The target is a nucleotidyltransferase domain-containing protein from Candidatus Bathyarchaeota archaeon.

Target sequence: MNYDKVKYYRLSEKDKAEALQKLEGIFREEDKIRLAYVFGSFIRRNAFRDIDIAVYSTPSLTFKEFLELEAKIELELGFQVDLVQLQDLNPKLRLKILIEGKPIVIKSNELHSRLISQSASEIQDHEISKTHVRITMQK

Starting nanobody, numbered sequentially along the chain: EVQLVESGGGLVQTGDSLRLSCAASGSIFRRRWRAWFRQAPGKQRELVARVNKLGVTQYADFAKVRFTISRDTAKQTVYLQMSSLRPEDTAVYYCAVKMQLQYYWGQGTQVTVSS

Predicted starting complex, target first:
């Protein structure tokens, strides 16, 4: 097989809006999904190889549930997706998605705001930990 | 032509560790997520673990504690570190890449765990 011939999808802004509306419908039917965002090349460019989607669920999806949701989205859209859970991401990427990503659903503005604050705190704690380790190693 | 090549399988004892490797030829795999699947005799092939282009990992429940997927993007290689191996882990292990809604497979490497 020649993997080098995998082509990019190209969509107009109207077609992207239709895809986002389908995604909204899917996620509104999923009670566990509280927040969902699109990020990456789909929002930055007209050409992409897959759609990057981040979700926050309560409770977190099982591995089987996650794969089933990903497959459902792919079937509905006809595009490959890369589905991730926000809580599984490093805090810098999570914060970037929460601030700069395109919302599909925000079922709780309070939850959205809490995750931003939590991600910023985790980034700060990581930087403090790195400073602590450097001070210790100098001794 | 592009190929996925697994290595590192073999016969080990219960409790042993084993590291599987999956090398890919061609630059297309540098930015693609990869998966490990396994297939025991008479059973369907099942997803063990996967890692995406962002480095995010996901594991089947049976693998979550004992197995670690990782990748070396410089070498275009994905690893499956298996520890505390059990006889039920006996299977052919396949490296795979997902492209355009389909999985593409290597030829597999046999892992056999004896009592």
């Amino acid at each position: 097989m020649n993997y080098d011939k995998v082509k990019y999808y190209r969509l107009s802004e109207k077609d992207k809006a239709e895809a986002l509306q389908k995604l909204e419908g899917i996620f509104r039917e999923e009670d566990k999904i509280r927040l969902a965002y699109v990020f990456g090349s789909f929002i930055r460019r007209n050409a992409f190889r897959d759609i990057d989607i981040a979700v926050y669920s309560t409770p977190s999806l099982t591995f089987k549930e996650f794969l089933e949701l990903e497959a459902k989205i792919e079937l509905e859209l006809g595009f490959q997706v890369d589905l991730v859970q926000l809580q599984d991401l490093n805090p810098k990427l999570r914060l970037k998605i929460l601030i700069e990503g395109k919302p599909i659903v925000i079922k709780s503005n309070e939850l959205h705001s809490r995750l931003i604050s939590q991600s910023a705190s985790e980034i700060q704690d990581h930087e403090i930990s790195k400073t602590h380790v450097r001070i210790t190693m100098q001794k | 032509e592009v190929q996925l090549v697994e290595s590192g399988g073999g016969l080990v004892q219960t409790g042993d560790s084993l590291r599987l490797s999956c090398a890919a030829s061609g630059s297309i795999f540098r930015r693609r997520w990869r998966a490990w699947f396994r297939q025991a005799p008479g059973k369907q092939r099942e997803l063990v673990a996967r890692v995406n282009k962002l480095g995010v990992t996901q594991y089947a429940d049976f693998a979550k504690v004992r197995f670690t997927i990782s990748r070396d993007t410089a070498k275009q290689t994905v690893y499956l570190q298996m520890s505390s191996l059990r006889p039920e882990d006996t299977a052919v292990y396949y490296c795979a890449v997902k492209m355009q809604l389909q999985y593409y497979w290597g030829q597999g490497t046999q892992v056999t765990v004896s009592s």

All structures and binding outcomes here are computed, not measured.

## Variant 1: Leu54 to Lys, Lys98 to Arg

In the starting nanobody, our first template, CDR2's Leu54 rests on target Phe39. CDR3's Lys98 forms salt bridges with target Glu70 and Glu74 and a backbone hydrogen bond with Gln80. The double mutant ranks far lower. Arg98 keeps the bridges, but the backbone bonds from positions 98 and 101 to target Gln80 disappear, and Lys54 leaves Phe39. Either loss could be responsible.

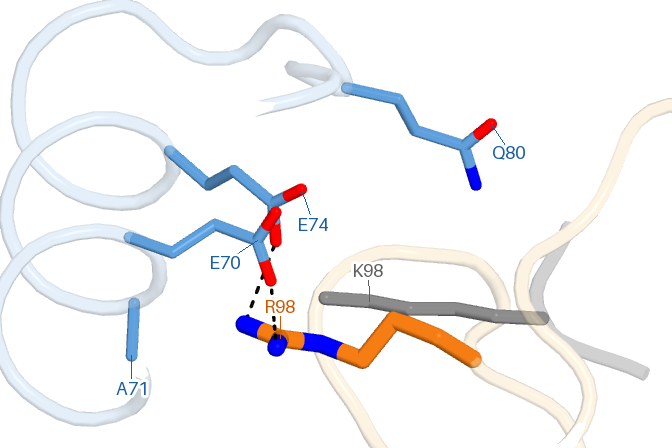
Lys98 to Arg beside target Glu70, Ala71, Glu74 and Gln80, with the old side chain gray, the new one orange and target residues blue. In every panel, a dashed line is a polar contact in that particular model; the text counts only contacts that most of the models share.

## Variant 2: Arg50 to Ala

Arg50, in CDR2, pairs with target Glu70. With alanine there, predicted affinity is far lower, and the model cannot place the nanobody reliably. This single mutation shows that Arg50 matters, probably through its salt bridge.

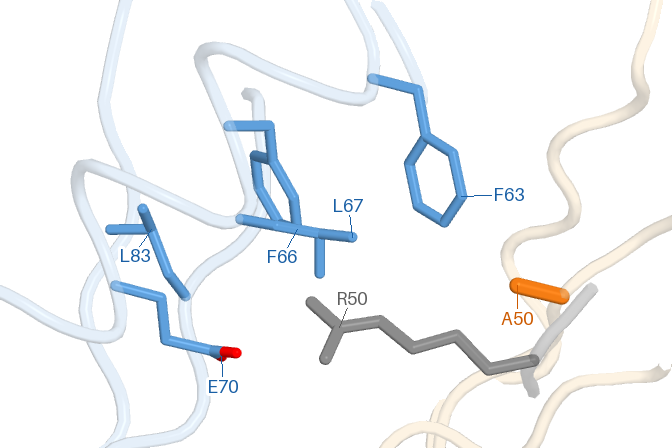
Arg50 to Ala, with target Phe63, Phe66, Leu67, Glu70 and Leu83.

## Variant 3: Leu54 to Pro, Tyr104 to His

Leu54 touches target Phe39, while Tyr104 in CDR3 lies against target Met1. This variant underperforms in silico. Neither new residue holds a contact, and the nanobody shifts, gaining CDR1 hydrogen bonds to target Asp4 but losing the bridge from its Lys53 to Asp50. Proline may distort CDR2, though its effect is not isolated.

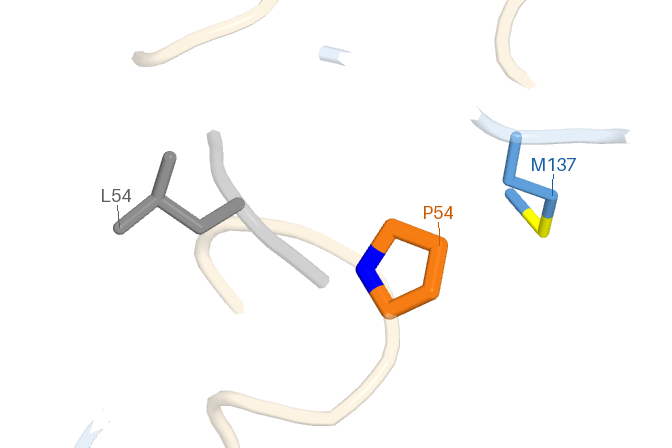
Leu54 to Pro, with the old binder overlaid on the new pose and target Met137 drawn.

## Variant 4: Arg50 to Thr, Lys53 to Arg

Both original residues meet target acids: Arg50 pairs with Glu70, and Lys53 with Asp50 and Asp52. The variant ranks lower. Arg53 keeps both partners and adds target Asp82, but Thr50 makes no lasting contact. The extra bridge apparently cannot make up for losing Glu70.

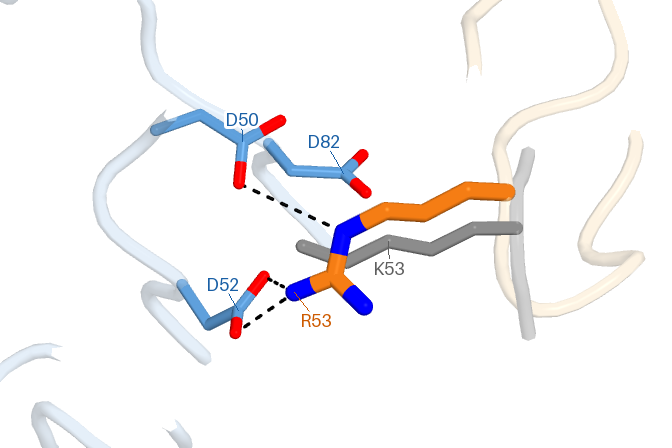
Lys53 to Arg among target Asp50, Asp52 and Asp82.

## Variant 5: Arg50 to His, Leu101 to Phe

Arg50, the partner of target Glu70, now changes along with CDR3's Leu101, which lies against target Glu74 and Gln80 and makes a backbone bond to the latter. Predicted affinity is much lower. Phe101 spreads onto target Gly78 and Phe79, but positions 98 and 101 lose their bonds to Gln80. His50 touches target Phe66 and forms no salt bridge, which may explain much of the drop.

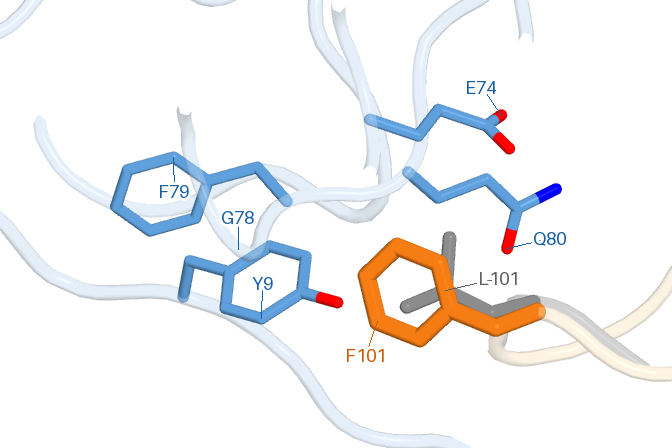
Leu101 to Phe, with target Tyr9, Glu74, Gly78, Phe79 and Gln80.

## Variant 6: Lys53 to Asn, Lys98 to Leu

These lysines serve separate acidic patches on the target, Lys53 at Asp50 and Asp52, and Lys98 at Glu70 and Glu74. Replacing both ranks far lower, leaving no dependable binding geometry. Lost charge pairing is the likely cause, though we cannot divide it between the sites.

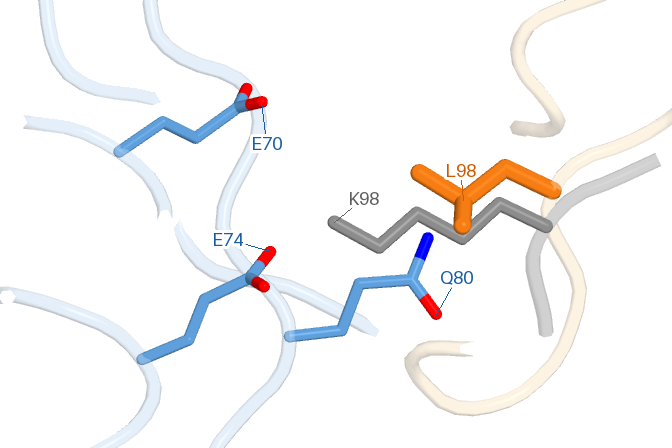
Lys98 to Leu near target Glu70, Glu74 and Gln80.

## Variant 7: Tyr59 to Leu, Leu101 to Lys

Tyr59 in CDR2 only grazes target Phe63, whereas Leu101 sits against target Glu74 and Gln80. Here predicted affinity is lower. Leu59 remains peripheral, Lys101 just brushes target Glu74 and Gly78, and the backbone bonds from 98 and 101 to Gln80 are gone. Positive charge near Glu74 seems insufficient without packing.

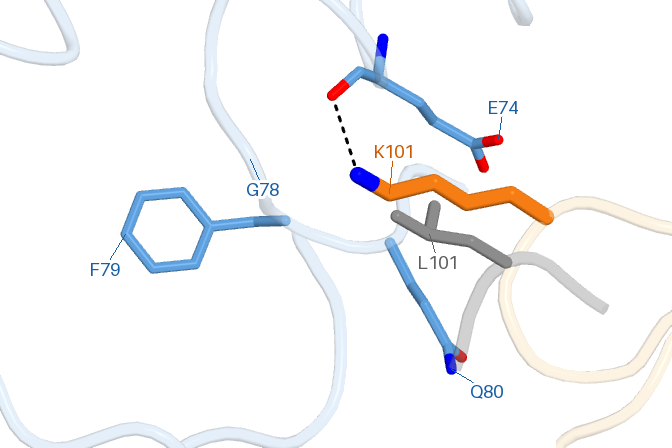
Leu101 to Lys beside target Glu74, Gly78, Phe79 and Gln80.

## Variant 8: Arg50 to Pro, Tyr59 to Trp

Arg50 bridges to target Glu70, and Tyr59 skims target Phe63. The pair of mutations underperforms badly in silico, and no convincing complex emerges. Removing arginine could suffice to explain this, and proline may also strain the backbone.

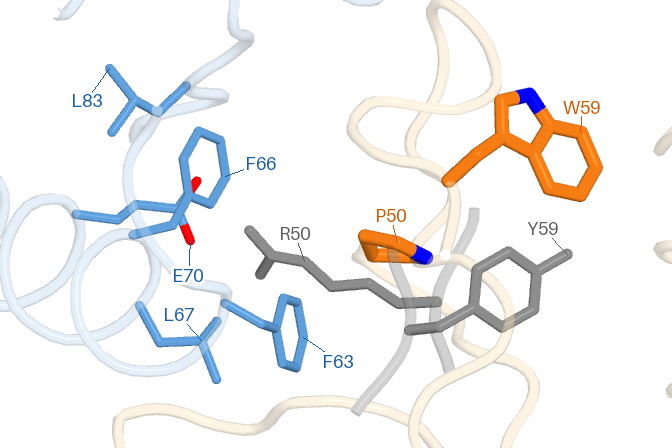
Arg50 to Pro and Tyr59 to Trp, with target Phe63, Phe66, Leu67, Glu70 and Leu83.

## Variant 9: Leu54 to Glu

This time the leucine on target Phe39 changes alone. The result ranks far lower. Glu54 finds no stable partner, and the binder's Asn52 loses its packing against target Asp82. A carboxylate probably suits neither the aromatic ring of Phe39 nor the nearby target Asp52.

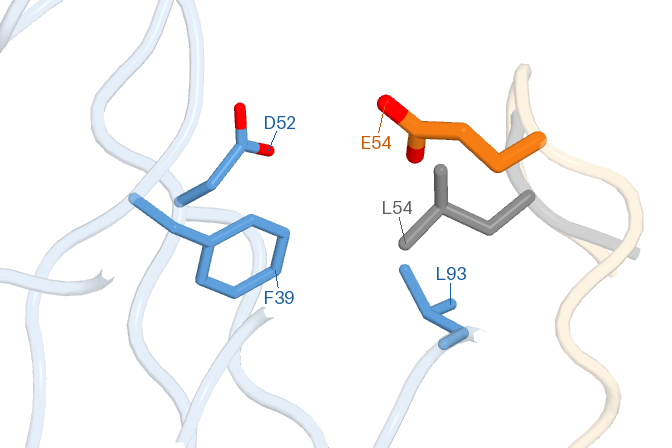
Leu54 to Glu near target Phe39, Asp52 and Leu93.

## Variant 10: Val97 to Thr, Tyr104 to Arg

Val97 in CDR3 has no consistent target contact, and Tyr104 leans on target Met1. Predicted affinity is essentially unchanged, so the template stays. Neither replacement engages the target, and binder Asn52 and Val56 lose their contacts with Asp82 and Val84. Those interactions, like the one with Met1, appear dispensable here.

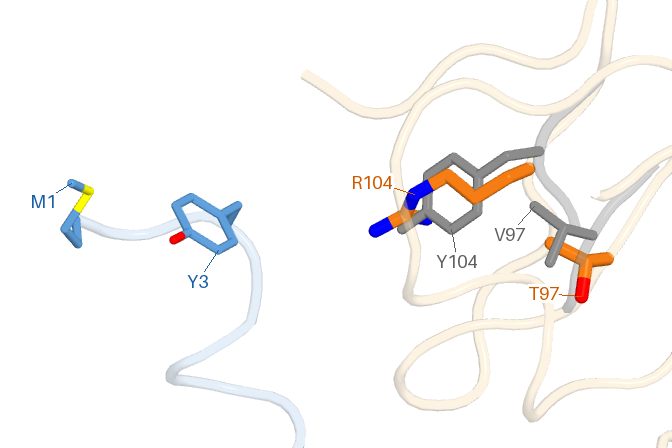
Tyr104 to Arg and Val97 to Thr, with target Met1 and Tyr3.

## Variant 11: Ile28 to Val, Lys98 to Gln, Leu101 to Thr

CDR1's Ile28 touches target Tyr3 and Val6, while Lys98 and Leu101 between them hold target Glu70, Glu74 and Gln80. The triple mutant ranks much lower, and its placement is uncertain. Losing the charge at 98 is a plausible cause, as in variant 6, but neither variant isolates it.

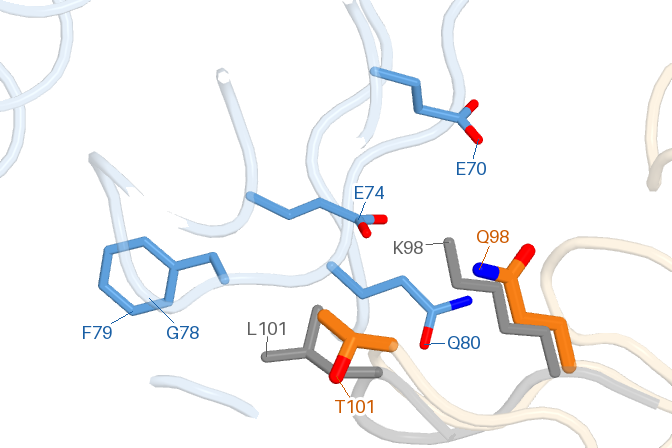
Leu101 to Thr and Lys98 to Gln, overlaid on the template's pose, with target Glu70, Glu74, Gly78, Phe79 and Gln80.

## Variant 12: Leu54 to Phe, Tyr59 to His, Gln100 to Asp

Leu54 meets target Phe39, and Tyr59 grazes Phe63. CDR3's Gln100 touches target Val6 and makes a backbone bond to Gln80. This combination outperforms the start in silico and becomes the template.

Phe54 keeps Phe39 and also reaches target Asp52 and Leu93. Asp100 retains the backbone bond, contacts target Lys7 and hydrogen-bonds to Tyr9, while His59 stays marginal. Fuller hydrophobic packing and the new hydrogen bond could each contribute.

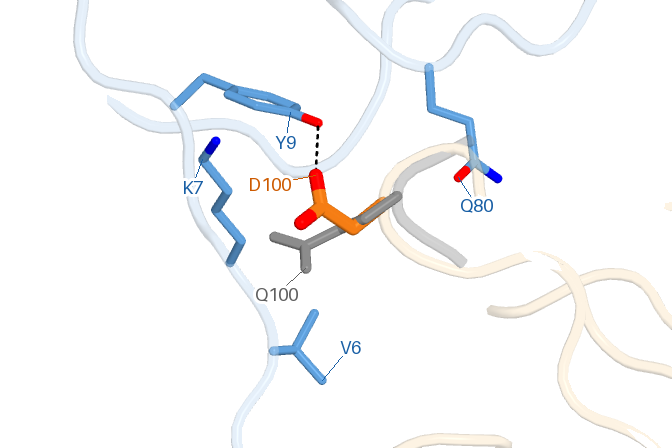
Gln100 to Asp, with target Val6, Lys7, Tyr9 and Gln80.

## Variant 13: Ser27 to Lys, Ile28 to Thr, Phe54 to Met

In the new template, Ser27 has no firm partner, Ile28 touches target Asp4 and Val6, and Phe54 spans target Phe39, Asp52 and Leu93. The variant ranks about level and is not carried forward. Lys27 brushes Asp4, Thr28 rests on it, and Met54 keeps only Phe39. Methionine may be an adequate hydrophobic substitute, or a bridge gained between binder Lys98 and target Glu70 may offset the lost packing.

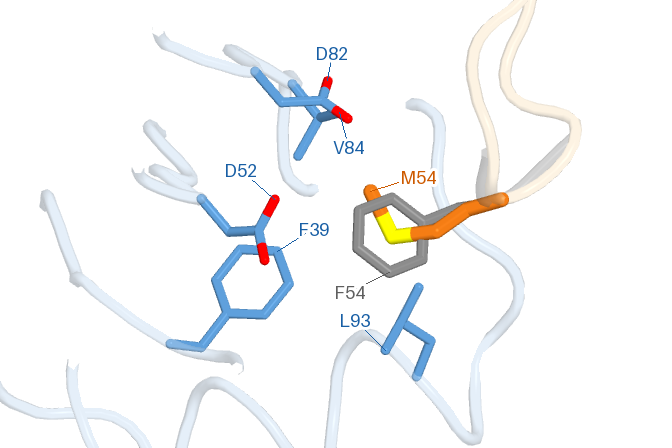
Phe54 to Met among target Phe39, Asp52, Asp82, Val84 and Leu93.

## Variant 14: Ile28 to Asp, Leu101 to Arg

Ile28 lies on target Asp4 and Val6, and Leu101 on target Glu74, Gly78 and Gln80. Predicted affinity is higher, and both mutations enter the template.

Arg101 keeps leucine's contacts, including the backbone bond to Gln80, and adds target Phe79. Asp28 only skims target Arg49, and binder Lys98 trades its Gln80 bond for a bridge to Glu70. Arginine seems to pack here as lysine did not in variant 7, although Asp28 may share the credit.

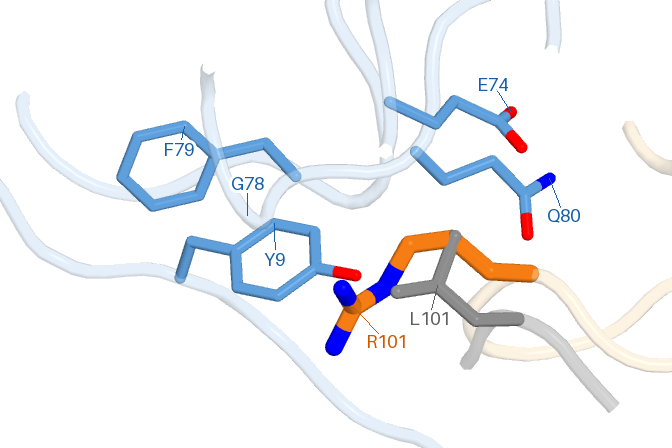
Leu101 to Arg beside target Tyr9, Glu74, Gly78, Phe79 and Gln80.

## Variant 15: Gln58 to Leu

Gln58 in CDR2 lies against Phe63 and Phe66 on a target helix. The leucine variant ranks higher and is kept. Leu58 touches the same rings, so the likely gain is a nonpolar side chain replacing an amide that is costly to bury. Elsewhere, binder Val56 settles onto target Val84 and Leu89, and Lys98 switches back from Glu70 to Gln80.

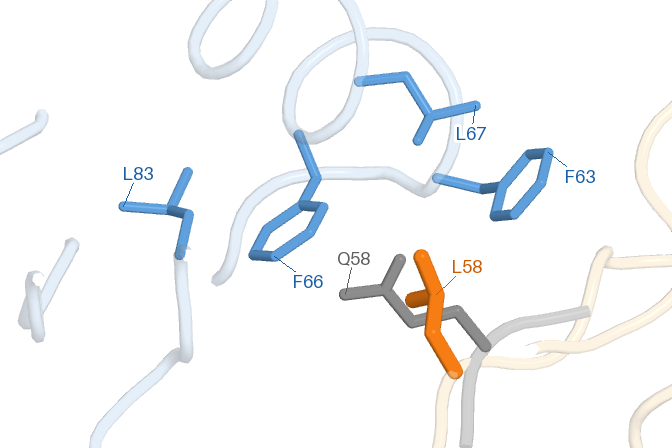
Gln58 to Leu, with target Phe63, Phe66, Leu67 and Leu83.

## What the predictions favor

The best design is variant 15, which ranks far higher than the start and has a confidently modelled interface. It carries Ile28 to Asp, Leu54 to Phe, Gln58 to Leu, Tyr59 to His, Gln100 to Asp and Leu101 to Arg.

Final sequence: EVQLVESGGGLVQTGDSLRLSCAASGSDFRRRWRAWFRQAPGKQRELVARVNKFGVTLHADFAKVRFTISRDTAKQTVYLQMSSLRPEDTAVYYCAVKMDRQYYWGQGTQVTVSS

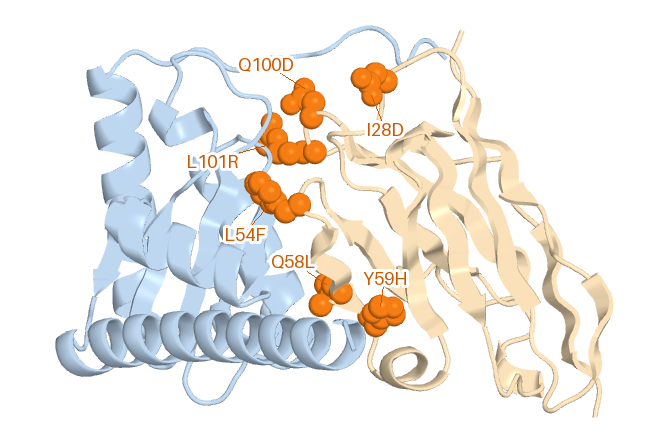
The final complex, with the target pale blue, the binder pale orange and the mutated side chains as orange spheres.

The predictions favor positive side chains facing the target's acids: binder Arg50 at Glu70, Lys53 at Asp50 and Asp52, and Lys98 at Glu74. The evidence is cleanest for Arg50, the only one mutated alone. They also favor hydrophobic side chains on the target's nonpolar patches, with Phe or perhaps Met at 54 against Phe39, and Leu at 58 against Phe63 and Phe66.

In CDR3, the preferred arrangement keeps backbone bonds to target Gln80, with Asp100 reaching target Tyr9 and Arg101 lying along Gly78 to Gln80, though neither mutation is tested alone. Binder positions 27, 28, 97 and 104 look more tolerant.

For predicted affinity, avoid replacing Arg50, neutralizing the lysines at 53 and 98, putting a charge or proline at 54, or loosening CDR3's hold on target Gln80.